User: The target is an MmcQ/YjbR family DNA-binding protein from Actinomycetota, and the binder is a nanobody.

Target: MLGLDDLRAYANALPEVEEKTHFRLPSFAVRGEPFAGLERGETTAIVAVDRETAGAAVAEDPATYEEVWRNAGRPIWVGVRVRLASVPAERLRELVEAAWRNKAPNRVVAAYDAER

Starting design: EVQLVESGGGVVQPGGSLRLSCAASGFTFSGPAMYWYRQAAGIERELIASISYTGSTTYVDSVKGRFTISRDNSENTMYLQMNSLRAEDTGLYYCARVRPGASPSSLSNFYWGQGTLVTVSS

Backbone model:
């Protein structure tokens, strides 16, 4: 079963990731932009992927993944909620990286890709 | 090209101290988490400590309270302060970081330094 240590390891393998605490819950940001974090109870994570990535994940397994919006006078896209008890390890790693790519500055992503 | 160069190893008596350094180049040291591994003769490399970009640390139980990992992002350097050294700490000490796009769960997914030797003589 995956948990905080797994989320932390995947996030911290990416460049310029800051670990923060948001309402006493672990959160990860790049250049001030949150891209992954745990929810209350620590059984789910939210990863800030784009709609296409989230839609693909939900289609793969709607019991594990759920699209997330927040209300700010209108619906604002957030990303995908992931159940840690059922998500495959490699899939969580991929989604965390995708969220980081979605939020990181282009030059940071380019430097990372040049090392690959 | 990513390069990691360890230094600071040597021969020390039980109970003594050493400070290891890892000089990094070819990437921003402020980027991914960095790791110290050690390898005793006849044994696979083992993780002993990790440190994130912002300084969050982990240690294996056998070194907790004796070893301290730190990093200086402005100098592109990671350190391992080793106190209260024991004979079983003898080994080759490596700094490491995960290759881009790879999982930290496999040793083949890391960039490695050449290692620095620590010998704790009885």
């Amino acid at each position: 079963m995956l948990g905080l240590d797994d989320l932390r390891a995947y996030a911290n393998a990416l460049p310029e990731v800051e670990e923060k605490t948001h309402f006493r819950l672990p959160s990860f940001a790049v250049r001030g932009e949150p891209f992954a974090g745990l929810e209350r109870g620590e059984t789910t994570a939210i990863v800030a992927v784009d709609r296409e990535t989230a839609g693909a994940a939900v289609a793969e397994d709607p019991a594990t993944y759920e699209e997330v919006w927040r209300n700010a006078g209108r619906p604002i896209w957030v990303g995908v909620r992931v159940r840690l008890a059922s998500v495959p390890a490699e899939r969580l790693r991929e989604l965390v990286e995708a969220a980081w790519r979605n939020k990181a500055p282009n030059r940071v992503v380019a430097a990372y890709d040049a090392e690959r | 090209e990513v390069q990691l160069v360890e230094s600071g190893g040597g021969v020390v008596q039980p109970g003594g101290s050493l400070r290891l350094s890892c000089a990094a180049s070819g990437f921003t040291f402020s980027g991914p988490a960095m790791y110290w591994y050690r390898q005793a003769a006849g044994i696979e490399r083992e993780l002993i400590a990790s440190i994130s970009y912002t300084g969050s640390t982990t240690y294996v139980d056998s070194v907790k309270g004796r070893f301290t990992i730190s990093r200086d992002n402005s100098e592109n350097t990671m350190y391992l302060q080793m106190n209260s050294l024991r004979a079983e700490d003898t080994g080759l000490y490596y700094c490491a970081r995960v290759r881009p796009g790879a999982s930290p769960s496999s040793l083949s997914n890391f960039y490695w330094g050449q290692g620095t030797l620590v010998t704790v003589s009885s």

How does the nanobody sit?

Reply: All structures and outcomes here are computed predictions, untested by experiment. Numbering is sequential, not an antibody scheme.

In CDR1, Pro32 rests on target Ala13, while Ala33 meets target Asn12 and shares a backbone hydrogen bond with it. In CDR2, Tyr53 and Thr54 lie against target Glu16 and Glu18, respectively. In CDR3, Pro100 nestles against target Tyr112, Glu115 and Arg116, the Gly101 backbone hydrogen-bonds to that tyrosine, and Pro104 covers target Ala9 and Tyr10. This is our initial working design, the reference until a candidate beats it.

User: Does binding rise with alanine in place of Gly26 and glycine in place of Arg97?

Reply: No, it is predicted to fall. Both original residues graze target Glu115. The candidate has no reliable placement, and neither mutation can be blamed individually.

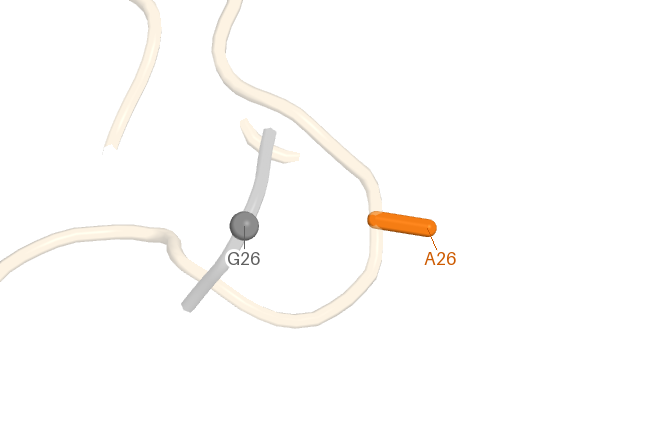
Alanine at binder position 26, overlaid on the earlier pose, with old side chains gray, new ones orange and target residues blue, though none is near enough here. Dashes in these pictures mark polar contacts in a single prediction; the text counts only contacts that most of the models share.

User: Good or bad for binding: lysine in place of Arg97 and glutamine in place of Gly101?

Reply: Neither, as modelled. Lys97 forms a salt bridge with target Glu115, and Gln101 adds a backbone hydrogen bond to target Arg93. Binder Val2, Phe27 and Gly31 gain contacts too, yet these bring no clear advantage, so the working design stays.

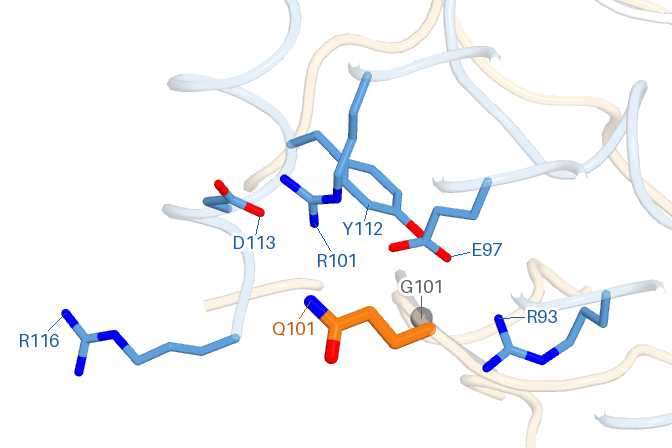
Glutamine at binder position 101, with target Arg93, Tyr112 and Arg116.

User: How would the binder fare with leucine in place of Ser103?

Reply: Likely worse than the working design. This CDR3 serine brushes target Tyr10 and Arg93. With leucine the binder's placement is uncertain, so contacts cannot explain the drop.

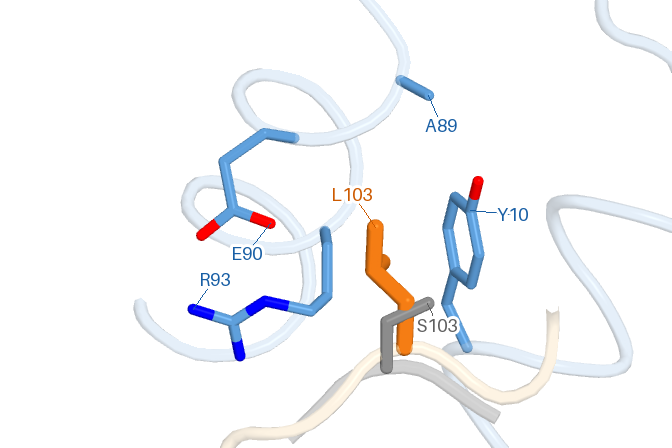
Leucine at binder position 103, with target Tyr10, Ala89, Glu90 and Arg93.

User: Does it bind better with serine in place of Ala33 and valine in place of Pro100?

Reply: No, the prediction is worse, with no dependable pose. Losing proline may loosen CDR3 against target Tyr112, Glu115 and Arg116, but the change beside target Asn12 could also matter.

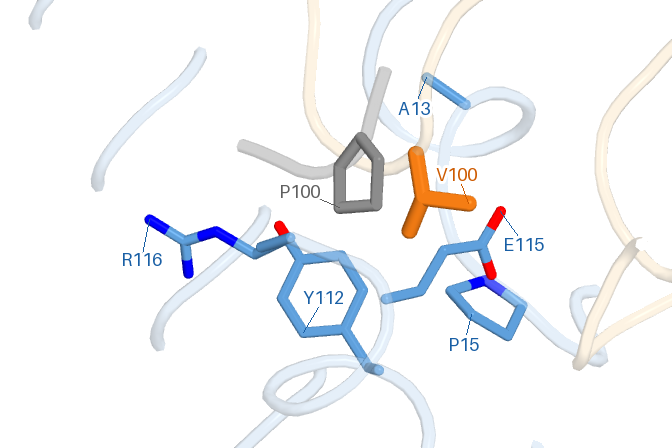
Valine at binder position 100, with target Tyr112, Glu115 and Arg116.

User: Determine whether binding rises with isoleucine in place of Gly31 and phenylalanine in place of Ser103.

Reply: No, predicted binding falls. Gly31 skims the target's Leu14 to Glu16 loop, and Ser103 its Tyr10 and Arg93. Both mutations add hydrophobic bulk, but no trustworthy complex shows which hurts.

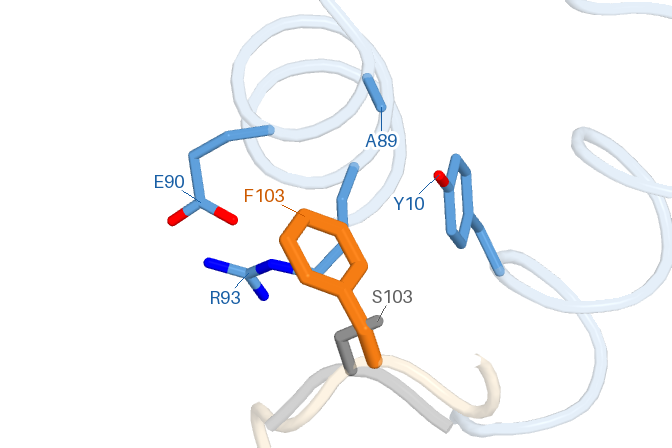
Phenylalanine at binder position 103, with target Tyr10 and Arg93.

User: Is tyrosine in place of Arg97 good or bad for binding?

Reply: Bad, by prediction. Arginine offers a positive charge near target Glu115. Neutral tyrosine cannot, which may be why the binder no longer docks convincingly.

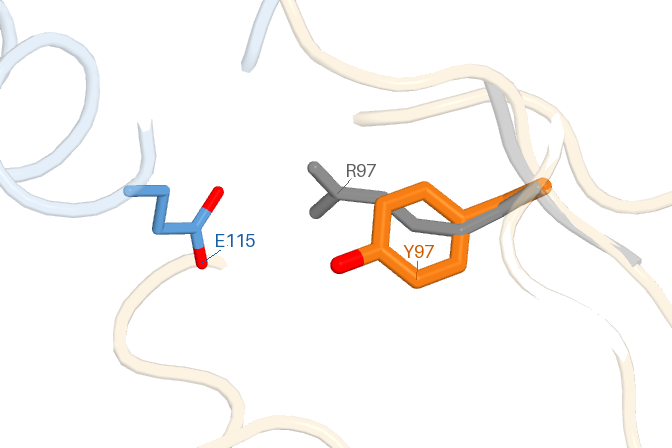
Tyrosine at binder position 97, overlaid on the earlier pose near target Glu115.

User: Were the binder to carry leucine in place of Thr54, how would it fare?

Reply: Likely worse. Threonine lies against Glu18 on a target strand, where a larger, greasy side chain may suit the acidic surface poorly. No clear pose confirms this.

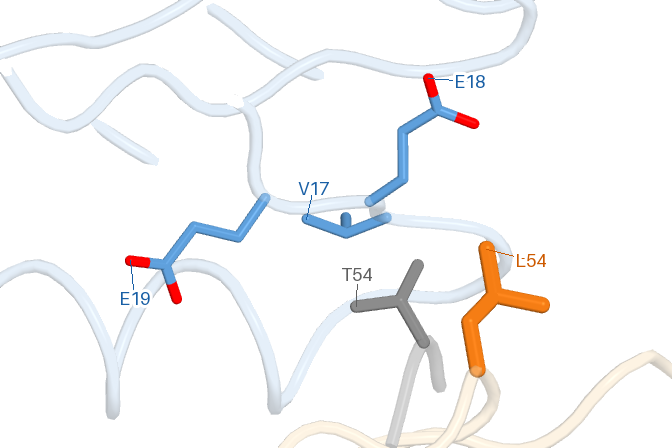
Leucine at binder position 54, with target Val17, Glu18 and Glu19.

User: Is binding better with glutamine in place of Ser30 and asparagine in place of Arg97?

Reply: No, it is expected to be worse. The originals lightly touch target Glu16 and Glu115, respectively. The new contacts are uncertain, though lost charge is again a suspect.

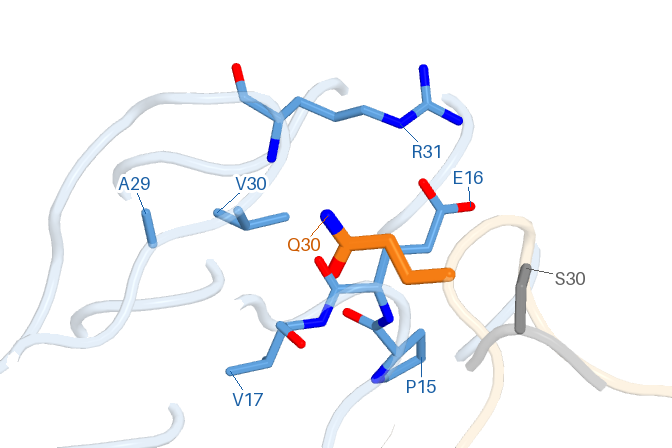
Glutamine at binder position 30, overlaid on the earlier pose near target Pro15, Glu16 and Val17.

User: Does binding rise with histidine in place of Arg97 and tyrosine in place of Pro104?

Reply: No, computed binding falls, leaving no settled pose. The candidate gives up both the arginine near target Glu115 and the compact ring on target Ala9 and Tyr10. Either loss could be responsible.

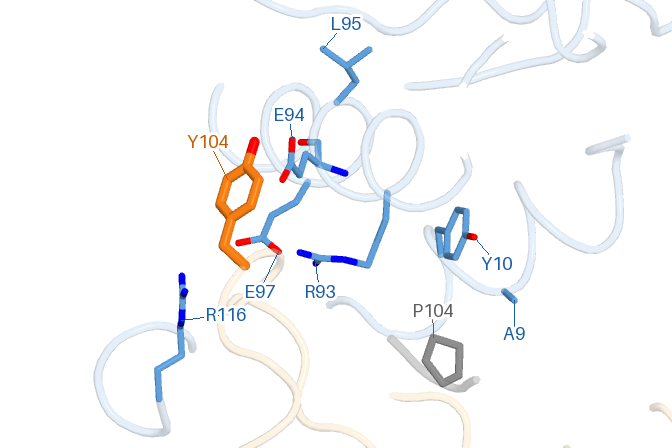
Tyrosine at binder position 104, overlaid on the earlier pose near target Ala9 and Tyr10.

User: Good or bad: threonine in place of Arg97 and histidine in place of Tyr111?

Reply: Bad for predicted binding. Both original CDR3 residues sit just within reach of target Glu115. The candidate cannot be placed reliably, consistent with a role for the arginine's charge, though histidine may contribute.

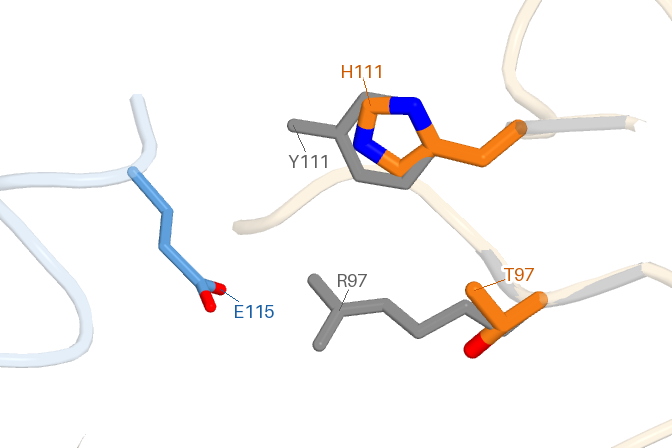
Binder Thr97 and His111, overlaid on the earlier pose near target Glu115.

User: How would it fare with serine in place of Gly31 and leucine in place of Pro104?

Reply: Likely worse, with its docking unresolved. Proline may hold CDR3 in shape over target Ala9 and Tyr10, but its loss cannot be separated from the change beside target Glu16.

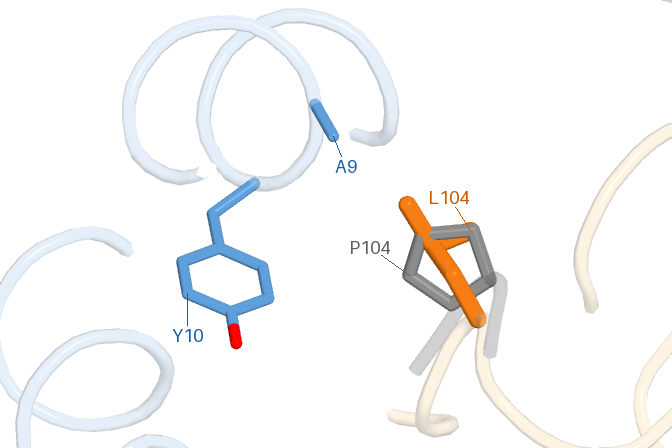
Leucine at binder position 104, with target Ala9 and Tyr10.

User: Does it bind better with serine in place of Gly31 and lysine in place of Ala33?

Reply: No, modelled binding is worse. Alanine sits close against target Asn12, where a long lysine might not fit. With paired mutations and no credible pose, that remains conjecture.

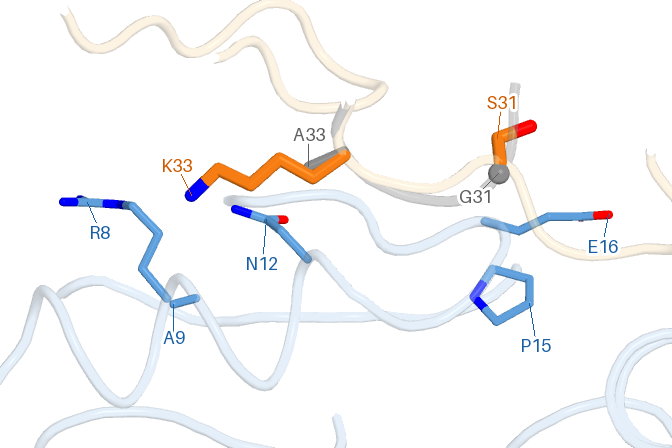
Binder Ser31 and Lys33, overlaid on the earlier pose near target Asn12 and Glu16.

User: Determine whether binding rises with serine in place of Tyr53 and lysine in place of Thr54.

Reply: No, it is expected to fall, and no firm placement emerges. Lysine might complement target Glu18, but any benefit may be outweighed by removing the aromatic ring from target Glu16.

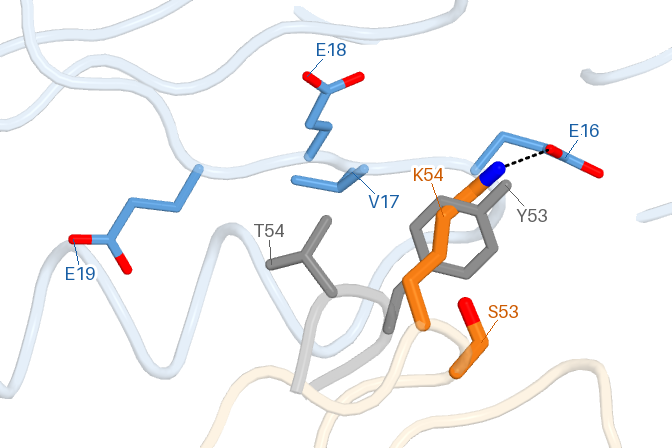
Binder Ser53 and Lys54, with target Glu16 through Glu19.

User: Good or bad for binding: asparagine in place of Gly31?

Reply: Bad, in the prediction. Glycine only skirts target Leu14, Pro15 and Glu16. Asparagine may crowd that loop, though its own contacts are undetermined. The start remains the working design.

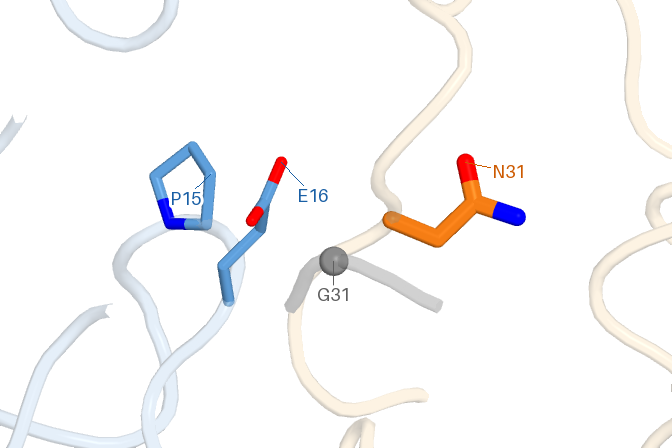
Asparagine at binder position 31, with target Pro15 and Glu16.

User: Were it to carry tyrosine in place of Pro32 and alanine in place of Thr54, how would it fare?

Reply: Likely better. Where proline met target Ala13, tyrosine lies against target Pro15 and Tyr112 and hydrogen-bonds to Glu115. Alanine only grazes target Val17 and Glu18. Binder Gly31 gains a backbone hydrogen bond with target Glu16, and binder Tyr111 bonds to target Glu115, while binder Ala33 loses its bond with target Asn12. The aromatic ring's reach plausibly helps, though neither mutation is tested alone. Both enter the working design.

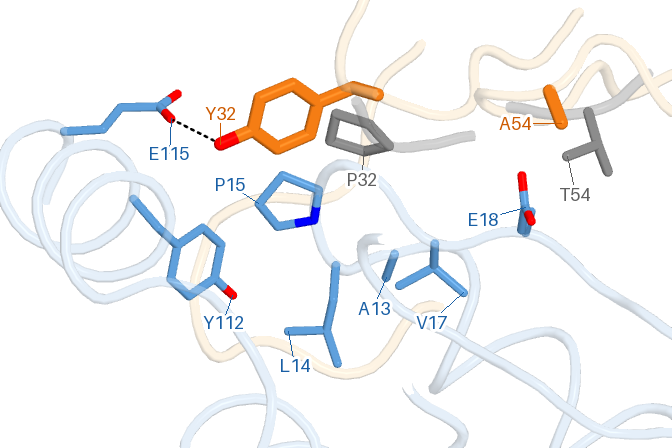
Binder Tyr32 and Ala54, with target Pro15, Glu18, Tyr112 and Glu115.

User: Does it bind better with lysine in place of Tyr53?

Reply: No, predicted binding is far worse. Tyrosine spans target Glu16 and Val17, whereas lysine yields no convincing complex. A broad ring apparently matters more here than an opposite charge, so tyrosine stays.

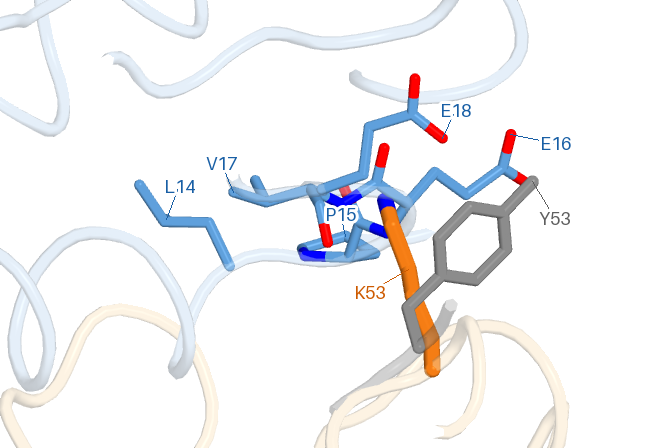
Lysine at binder position 53, overlaid on the earlier pose near target Glu16, Val17 and Glu18.

User: Does binding rise with serine in place of Gly31 and valine in place of Ser52?

Reply: Yes, it is predicted to rise. Ser31 keeps the backbone bond with target Glu16 and adds hydrogen bonding and packing there. Valine settles against target Asn12, which Ser52 scarcely reached. Binder Tyr53 extends to target Glu18, while binder Ala33 loses its packing against Asn12. Both mutations may fill small gaps, and they carry forward together.

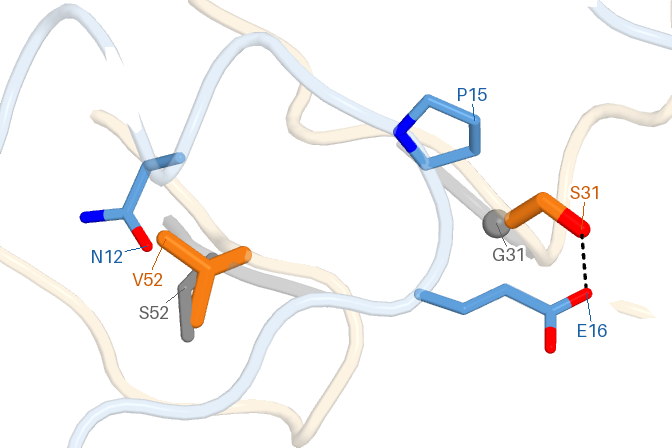
Binder Ser31 and Val52, with target Asn12, Pro15 and Glu16.

User: Good or bad in this working design: leucine in place of Ser103?

Reply: Good, as modelled, and it is kept. Serine hardly reaches target Tyr10 and Arg93, while leucine fits against both, plus target Ala89 and Glu90, probably burying nonpolar surface. Binder Gly101 loses a backbone hydrogen bond it had acquired with target Arg93. The same mutation hurts the starting design, so its benefit seems to depend on the altered CDR1 and CDR2.

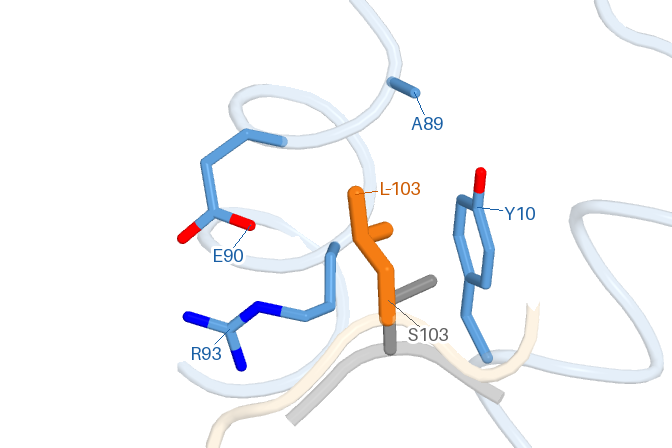
Leucine at binder position 103, with target Tyr10, Ala89, Glu90 and Arg93.

User: Which design is best overall?

Reply: The one combining Ser31, Tyr32, Val52, Ala54 and Leu103. It is predicted to bind far better than the start, with a confidently modelled interface.

Final design: EVQLVESGGGVVQPGGSLRLSCAASGFTFSSYAMYWYRQAAGIERELIASIVYAGSTTYVDSVKGRFTISRDNSENTMYLQMNSLRAEDTGLYYCARVRPGALPSSLSNFYWGQGTLVTVSS

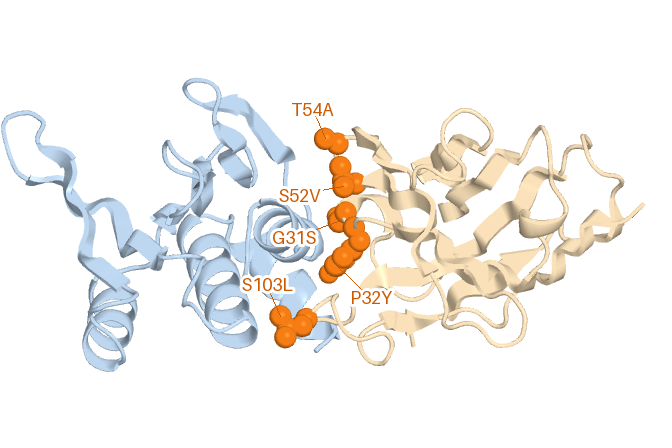
The final complex, with the target pale blue, the binder pale orange and side chains differing from the start as orange spheres.

User: What does this target want from a binder?

Reply: Along the target's Asn12 to Glu18 stretch, the predictions favor a small hydrogen-bonding serine at binder position 31, a compact valine at 52, and tyrosines at 32 and 53, covering target Pro15 and Glu16 through Glu18, respectively.

In CDR3, they favor a positive charge at 97, where arginine ends up salt-bridged to target Glu115. Val98 rests on target Ala13, Pro100 and the Gly101 backbone hold target Tyr112, and Pro104 covers target Ala9 and Tyr10. Leucine at 103 adds packing between target helices, but is favored only with the other loops' changes present.

They disfavor uncharged replacements at binder position 97, lysine at 53, leucine at 54 and asparagine at 31. Replacing Pro100 or Pro104 also looks risky, although that evidence comes only from paired mutations.